# Mutating a nanobody against a DUF86 domain-containing protein

The nanobody studied here covers a patch on a bacterial DUF86 domain-containing protein formed by two helical stretches and a short loop. The patch mixes aromatic and aliphatic side chains with charged ones. All structures and binding effects described here are inferred by computation, not observed in experiments.

Target sequence: MTNPSPLPRLTDIVEAIERIYKALGNISTFDDFKTDWQLQWIVERGVEIVSEASRHLSVELKERHPDIPWPKVAGIGNIIRHDYENVSLPIMWRLLEEYLPALEKVCRHELEVEIARRKTQQ

Starting binder: QVQLQESGGGLEQAGDSLRLSCAASGLNVLFNDMGWFRQAPGKEREFVAYIQGGSGSTYYTNSVKGRFTISRDNAKNTVYLQMNSLKPEDTAVYYCARGRRRGGIVDPEGYDYWGQGTQVTVSS

In silico complex, binder last:
């Protein structure tokens, strides 16, 4: 019995982050984000996808990247749902500026590693 | 409204260094794919350097690898091109651009907003 490949989950994370930043293409400040409820919904959904996919990543993968706050990533969907708008928006903005960039870099790297591993096993 | 404004161009001697800046408004440089292109007289605009929105992964055309570095400063909402070991072949108008989608990193058609350009001239 082999462990499930991280490929689908890593792909989900990378694709969701790409879509989030594309939606933010013409947004420069927190005030812009704060006044756009449609964009907030897009970001919330994308962050929920990232959070859920991250829970299916192996401990071994996560231990290779200790600079990523994996428990916070895994729990962010619950924080958003249970916090009122005034609290969750600054948290989401901080996630966009500080945490998602590093998470995307890590996940793209691990995706490349997994693709290479699969080719050597054929 | 998205605007990109390049600065820092000038006349340099071969072997010198120069840093170009691209100040952005109407977008956040952290969230967007950004690139530098250059155009010499009588030639087509050519790709120089790219930085990916979010991750910050970079890519360079072969002729500038090891000499040029693209970077960004999120607090200033600015993208930079550090150009070291300048050669006369680097003489061109340098343009900053925002990528419209992932993929097509080297293709100018993959970019939807452009700055006005800044002239870099390198004498021997």
């Amino acid at each position: 019995m082999t462990n499930p490949s991280p490929l689908p989950r890593l792909t989900d994370i990378v694709e969701a982050i790409e879509r989030i930043y594309k939606a933010l293409g013409n947004i420069s400040t927190f005030d812009d984000f704060k006044t756009d409820w449609q964009l907030q919904w897009i970001v919330e959904r994308g962050v929920e996808i990232v959070s859920e996919a991250s829970r299916h990543l192996s401990v071994e993968l996560k231990e290779r990247h200790p600079d990523i706050p994996w428990p916070k990533v895994a729990g962010i969907g619950n924080i958003i749902r249970h916090d009122y708008e005034n609290v969750s928006l600054p948290i989401m903005w901080r996630l966009l500026e500080e945490y998602l960039p590093a998470l995307e870099k890590v996940c793209r790297h691990e995706l490349e590693v997994e693709i290479a591993r699969r080719k050597t096993q054929q | 409204q998205v605007q990109l404004q390049e600065s820092g161009g000038g006349l340099e001697q071969a072997g010198d260094s120069l840093r170009l800046s691209c100040a952005a408004s109407g977008l956040n440089v952290l969230f967007n794919d950004m690139g530098w292109f250059r155009q010499a007289p009588g030639k087509e605009r050519e790709f120089v350097a790219y930085i990916q929105g979010g991750s910050g992964s970079t890519y360079y055309t072969n002729s500038v690898k090891g000499r040029f570095t693209i970077s960004r400063d999120n607090a200033k909402n600015t993208v930079y091109l550090q150009m070291n070991s300048l050669k006369p072949e680097d003489t061109a108008v340098y343009y900053c651009a925002r990528g419209r989608r992932r993929g097509g990193i080297v293709d100018p058609e993959g970019y939807d907003y452009w700055g006005q350009g800044t002239q870099v001239t390198v004498s021997s």

Numbering is sequential along each chain, and mutations always refer to the binder.

Initially, the binder's CDR1 sets Phe31 against target Tyr21, Leu24, Trp93 and Leu96, and Leu30 against target Glu97 and Pro101. Its Asn32 hydrogen-bonds to the backbone of target Gly25. In CDR2, Gln52 and Ser55 hydrogen-bond to target Arg108 and Glu104, respectively. In CDR3, Arg98 bonds to target Gly25 and Asn26.

## G26D and F31I

For binding to the target, G26D with F31I is predicted to be strongly detrimental. The mutant has no reliable pose, so the starting design stays. Binder Gly26 only grazes the target, but Phe31 lies against a hydrophobic cluster that the smaller, branched isoleucine may cover poorly. The added aspartate could also contribute.

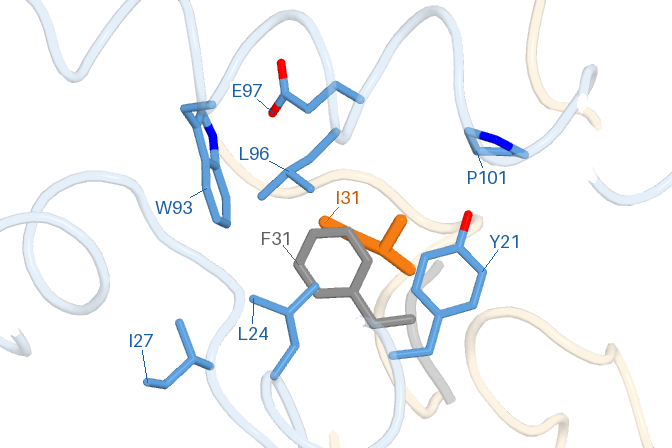
F31I near target Tyr21, Leu24, Trp93 and Leu96, with the old side chain gray, the new one orange and target residues blue. The close-ups each come from a single predicted structure, whose polar contacts are dashed; the text goes by what most predictions agree on, which may be fewer bonds.

## Q52S and G53A

If the binder is given Q52S and G53A, it will likely bind the target better. In CDR2, Ser52 gives up the hydrogen bond to target Arg108, while Ala53 reaches target Tyr21, where glycine merely brushed Glu104. A methyl group against an aromatic ring may outweigh the lost bond, although the mutations are not separated. Both are carried forward.

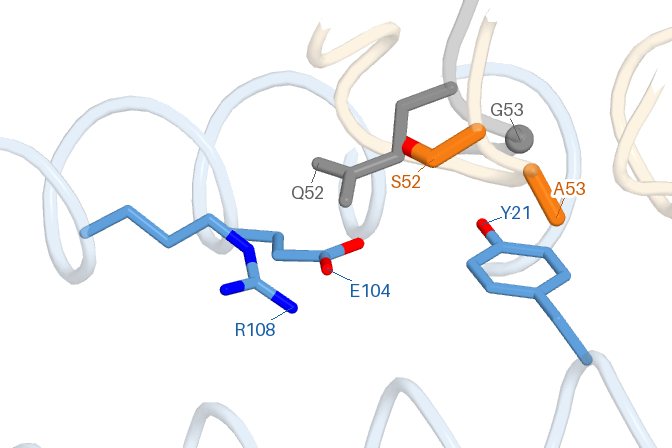
Q52S and G53A with target Tyr21, Glu104 and Arg108.

## L27Y, F31G and R101K

Together, L27Y, F31G and R101K are a large predicted loss for binding. No placement is dependable, and the mutant is dropped. Glycine removes the binder's ring from the hydrophobic cluster, a plausible cause. However, tyrosine also enlarges a peripheral residue, and lysine replaces an arginine that hydrogen-bonds with target Lys22.

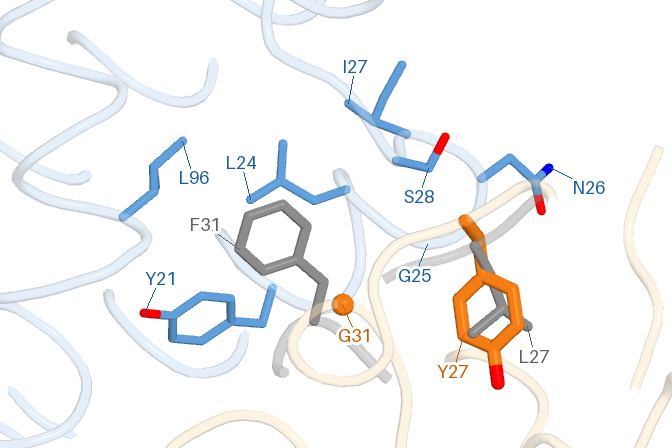
F31G and L27Y, overlaid on the earlier pose, near target Tyr21, Leu24 and Ser28.

## L27W, L30A and N32F

Modeling suggests that, upon L27W, L30A and N32F, the binder loses much of its affinity. Its pose becomes uncertain, and none is kept. Alanine shortens the side chain that meets target Glu97 and Pro101, phenylalanine cannot reproduce asparagine's side-chain hydrogen bonding beside target Gly25, and tryptophan adds bulk at the edge.

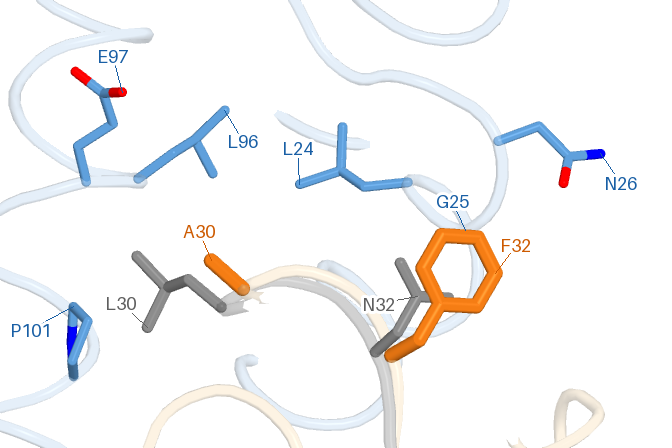
L30A and N32F, overlaid on the earlier pose, near target Gly25, Glu97 and Pro101.

## G54V and R101D

Carrying G54V and R101D, the binder is expected to interact far more weakly than the best design so far. The mutant lacks a credible pose and is discarded. Binder Gly54 skims target Tyr21, Pro101 and Glu104, where valine may not fit. Aspartate reverses the charge of the binder residue that bonds with target Lys22.

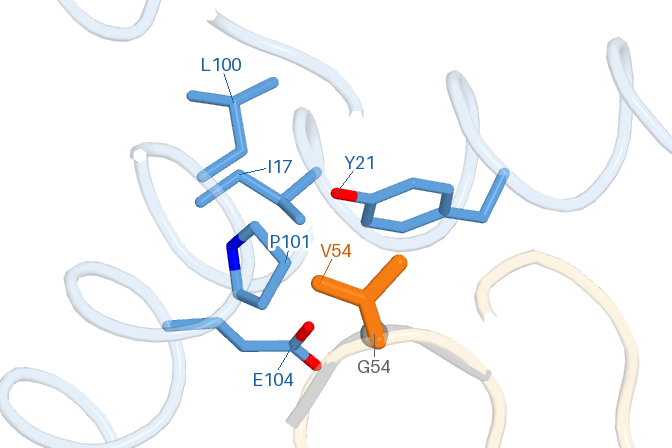
G54V, overlaid on the earlier pose, near target Tyr21, Pro101 and Glu104.

## L30G, S55R and R98N

With L30G, S55R and R98N, affinity will probably fall sharply. No convincing complex emerges, and the mutations are set aside. Each alters a contact: binder Leu30 with target Glu97 and Pro101, Ser55 with Glu104 and Lys105, and Arg98 with Gly25 and Asn26. Their individual costs cannot be distinguished.

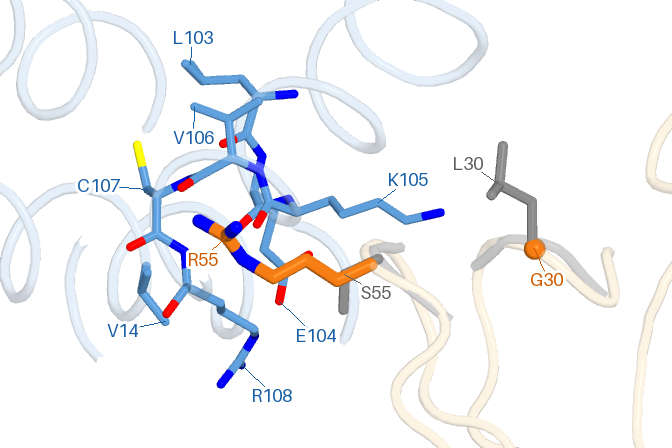
S55R and L30G, overlaid on the earlier pose, with target Glu104, Lys105 and Arg108.

## G26L, N28K and L30V

For binding, the combination of G26L, N28K and L30V is predicted to be beneficial. Binder Asn28 made only glancing contacts, whereas Lys28 lies along target Ser28 and Trp93 and forms a salt bridge with Glu97. Lysine suits this spot, offering a hydrocarbon stem to the ring and a positive tip to the carboxylate, which may explain the gain.

Binder Leu26 remains peripheral. Val30 keeps target Pro101 but loses Glu97, which binder Phe31 now touches. All three mutations are carried forward.

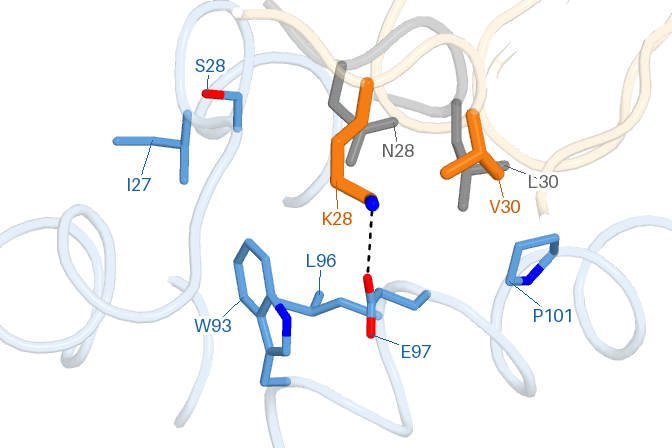
N28K and L30V with target Ser28, Trp93, Glu97 and Pro101.

## K28N, V30R and S55T

Given K28N, V30R and S55T, the binder will likely bind much worse. Its position cannot be established, and the mutant is rejected. Asparagine removes the charge paired with target Glu97, arginine replaces a compact hydrophobic contact with target Pro101, and threonine adds a branch beside target Glu104. Any of these could matter.

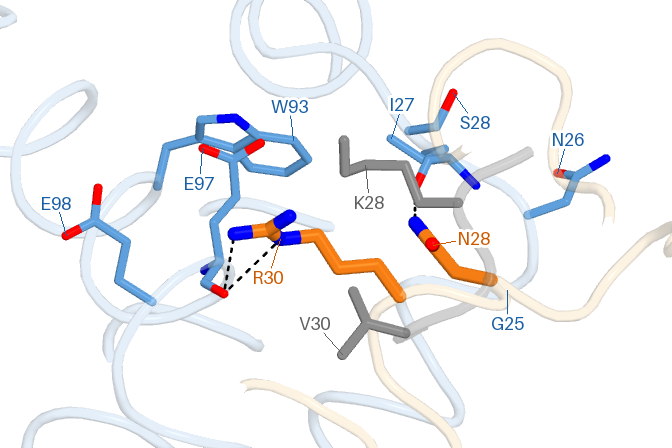
K28N and V30R with target Ser28, Trp93 and Glu97.

## G54V and R98K

G54V with R98K is a large computed loss for binding. It yields no trustworthy pose and is not retained. Binder Arg98 by now only brushes target Gly25 and Asn26, and lysine preserves its charge. Suspicion therefore falls on crowding by Val54, though that mutation is never tested alone.

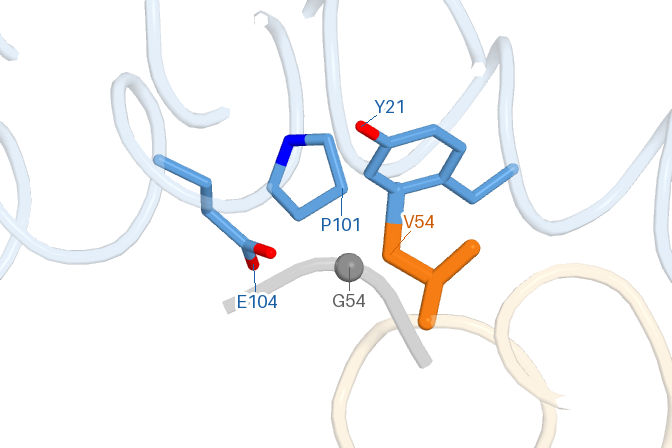
G54V with target Tyr21, Pro101 and Glu104.

## V30F, A53P and S55R

Modeling suggests that V30F, A53P and S55R cost the binder much of its affinity. The pose is unresolved, and the best design so far stands. Phenylalanine adds bulk by target Pro101, proline constrains the binder's backbone near Tyr21, and arginine brings a long, positive side chain toward Glu104 but also Lys105.

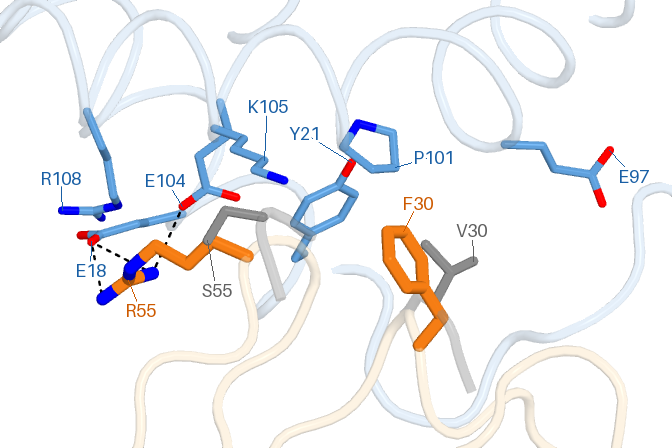
S55R and V30F with target Glu97, Pro101, Glu104 and Lys105.

## G54S, S55N and R101G

With G54S, S55N and R101G, the modeled interaction is far weaker than that of the best design so far. The mutant finds no reliable placement and is dropped. Both CDR2 residues grow near target Glu104, perhaps disturbing a close backbone approach. Gly101 loosens CDR3 and removes the arginine that bonds to the backbone of target Lys22.

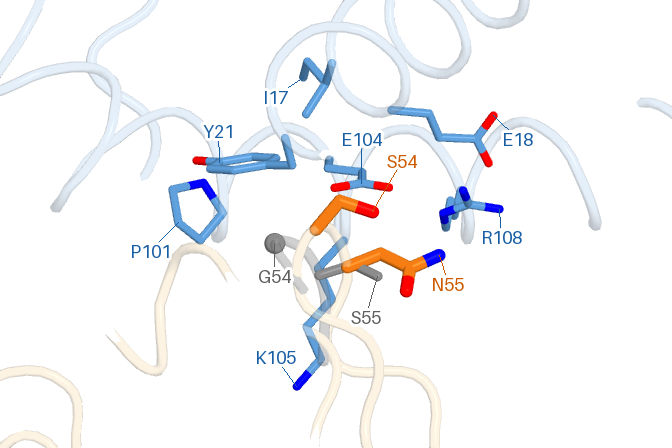
S55N and G54S, overlaid on the earlier pose, near target Tyr21, Glu104 and Lys105.

## G54D and S55V

In the event of G54D and S55V, affinity will probably drop steeply. The complex is poorly defined, and neither is kept. Aspartate puts negative charge near target Glu104. Valine retains the backbone with which binder Ser55 bonds to that glutamate, but its branching may displace the loop.

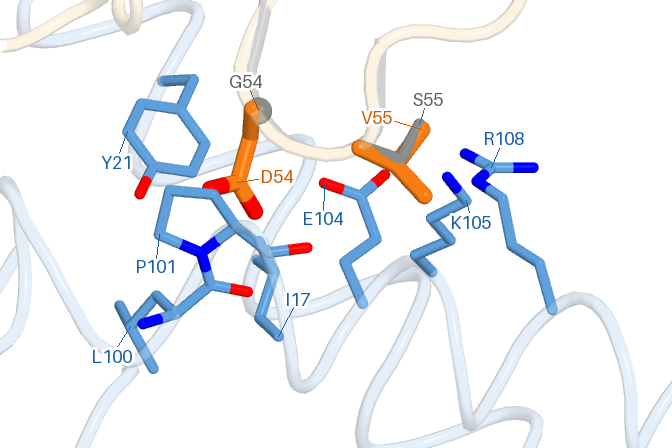
S55V and G54D, overlaid on the earlier pose, near target Tyr21, Glu104 and Lys105.

## L26G, V30L and R101P

For binding, L26G, V30L and R101P together are computed to be beneficial. Binder Gly26 remains marginal, while Leu30 regains target Glu97 alongside Pro101, and Phe31 relinquishes Glu97. The binder's new Pro101 loses the hydrogen bond to target Lys22 and scarcely meets it. Leucine's longer reach or a stiffer CDR3 may help, but the contacts do not settle this. All three are carried forward.

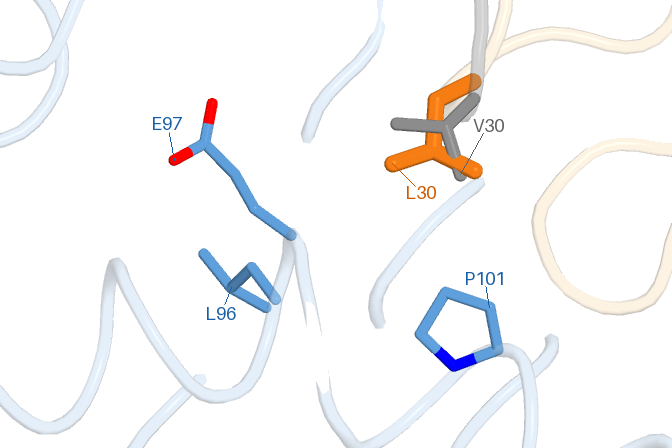
V30L with target Leu96, Glu97 and Pro101.

## G26E and G54I

If the binder receives G26E and G54I, it will likely bind far worse. No pose is convincing, and both glycines are retained. Neither makes much contact, but binder position 26 has already accepted leucine, so size alone seems an unlikely problem there. Glutamate's charge, or isoleucine's bulk near target Tyr21 and Pro101, may be responsible.

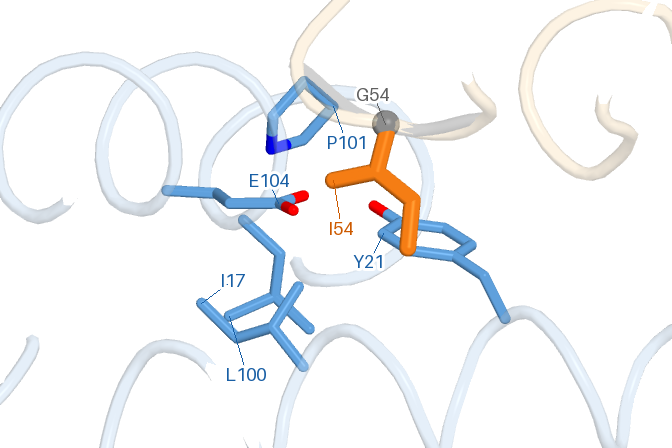
G54I, overlaid on the earlier pose, near target Tyr21, Pro101 and Glu104.

## A53G, P101F and R102N

A53G, P101F and R102N amount to a large predicted loss for binding. Binder Phe101 gains contact with target Lys22, but Gly53 loses Tyr21, and Lys28 no longer rests closely against Glu97. Binder position 102 makes no persistent contact before or after. The new CDR3 contact apparently cannot offset the other changes, and the mutant is discarded.

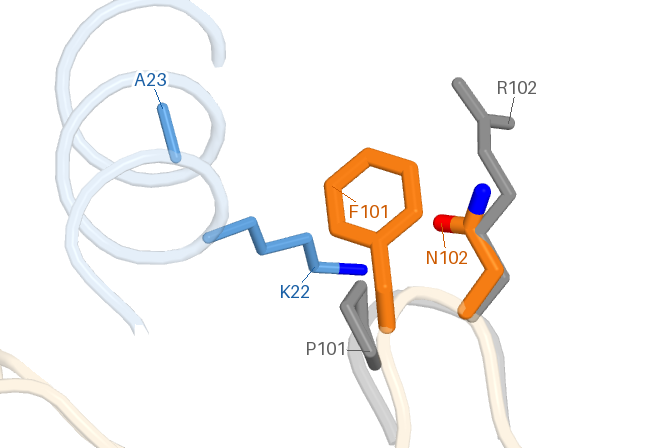
P101F and R102N with target Lys22 and Ala23.

## K28N, A53G and P101R

Modeling suggests that, upon K28N, A53G and P101R, the binder loses a great deal of affinity. Binder Asn28 keeps target Ser28 but loses Trp93 and the Glu97 salt bridge, while Gly53 again loses Tyr21. Arg101 touches and hydrogen-bonds to target Lys22, evidently without compensating. These reversions are rejected, and they support the joint value of the residues they replace.

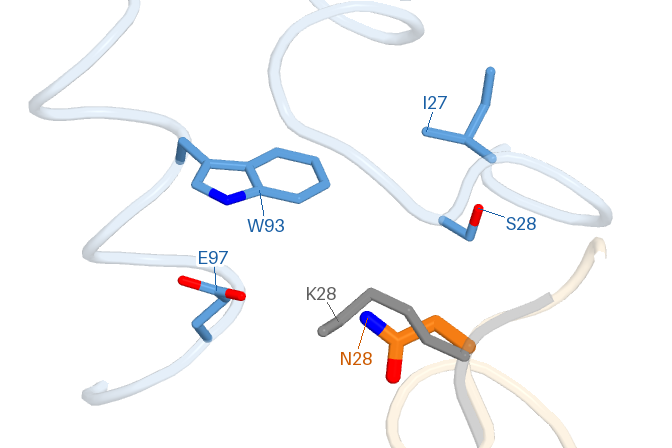
K28N with target Ile27, Ser28, Trp93 and Glu97.

## A53H, G54H and S55H

Carrying A53H, G54H and S55H, the binder is predicted to interact far more weakly than the best design so far. No dependable pose is found, and the mutant is set aside. Three imidazole rings replace small residues facing target Tyr21, Glu104 and Lys105, probably overcrowding this part of the interface.

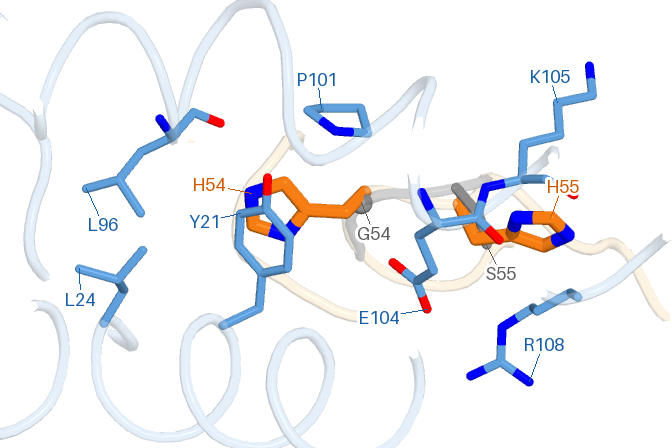
S55H and G54H, overlaid on the earlier pose, near target Tyr21, Glu104 and Lys105.

## The resulting design

The best design overall arises from the L26G, V30L and R101P mutant and differs from the start by N28K, Q52S, G53A and R101P. It is predicted to bind far better than the starting nanobody, with a confidently modeled interface.

Final binder: QVQLQESGGGLEQAGDSLRLSCAASGLKVLFNDMGWFRQAPGKEREFVAYISAGSGSTYYTNSVKGRFTISRDNAKNTVYLQMNSLKPEDTAVYYCARGRPRGGIVDPEGYDYWGQGTQVTVSS

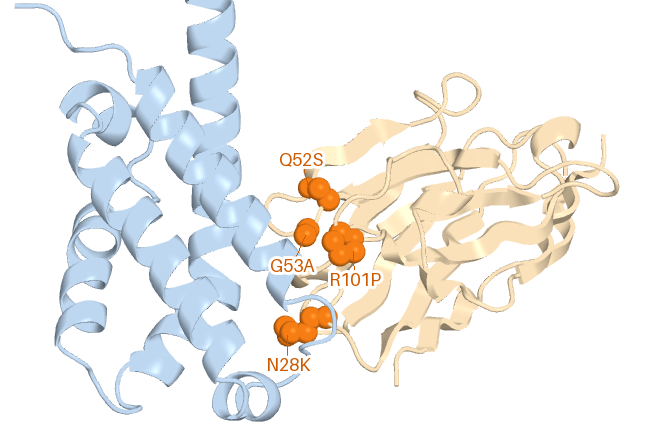
The final complex, with the target pale blue, the binder pale orange and side chains that differ from the start as orange spheres.

## What this target wants from a binder

In CDR1, the predictions favor aromatic Phe31 against target Tyr21, Leu24, Trp93 and Leu96. They also favor a medium aliphatic residue at binder position 30, leucine or valine, against target Pro101, and a long, positive Lys28 spanning target Trp93 and Glu97. Polar binder residues Asn32 and Arg98 supply hydrogen bonds to target Gly25 and Asn26.

In CDR2, the predictions favor small residues: Ala53 against target Tyr21, Gly54 close to the helices, and Ser55 with its backbone bonded to Glu104. Hydrogen bonds from binder positions 52 and 101 appear dispensable.

The changes to avoid are shrinking binder Phe31, removing the charge of Lys28, enlarging Gly54 or Ser55, and placing an acidic residue at binder position 26. Each appears only in combination with other mutations, so these cautions are inferences from recurring patterns in the predictions.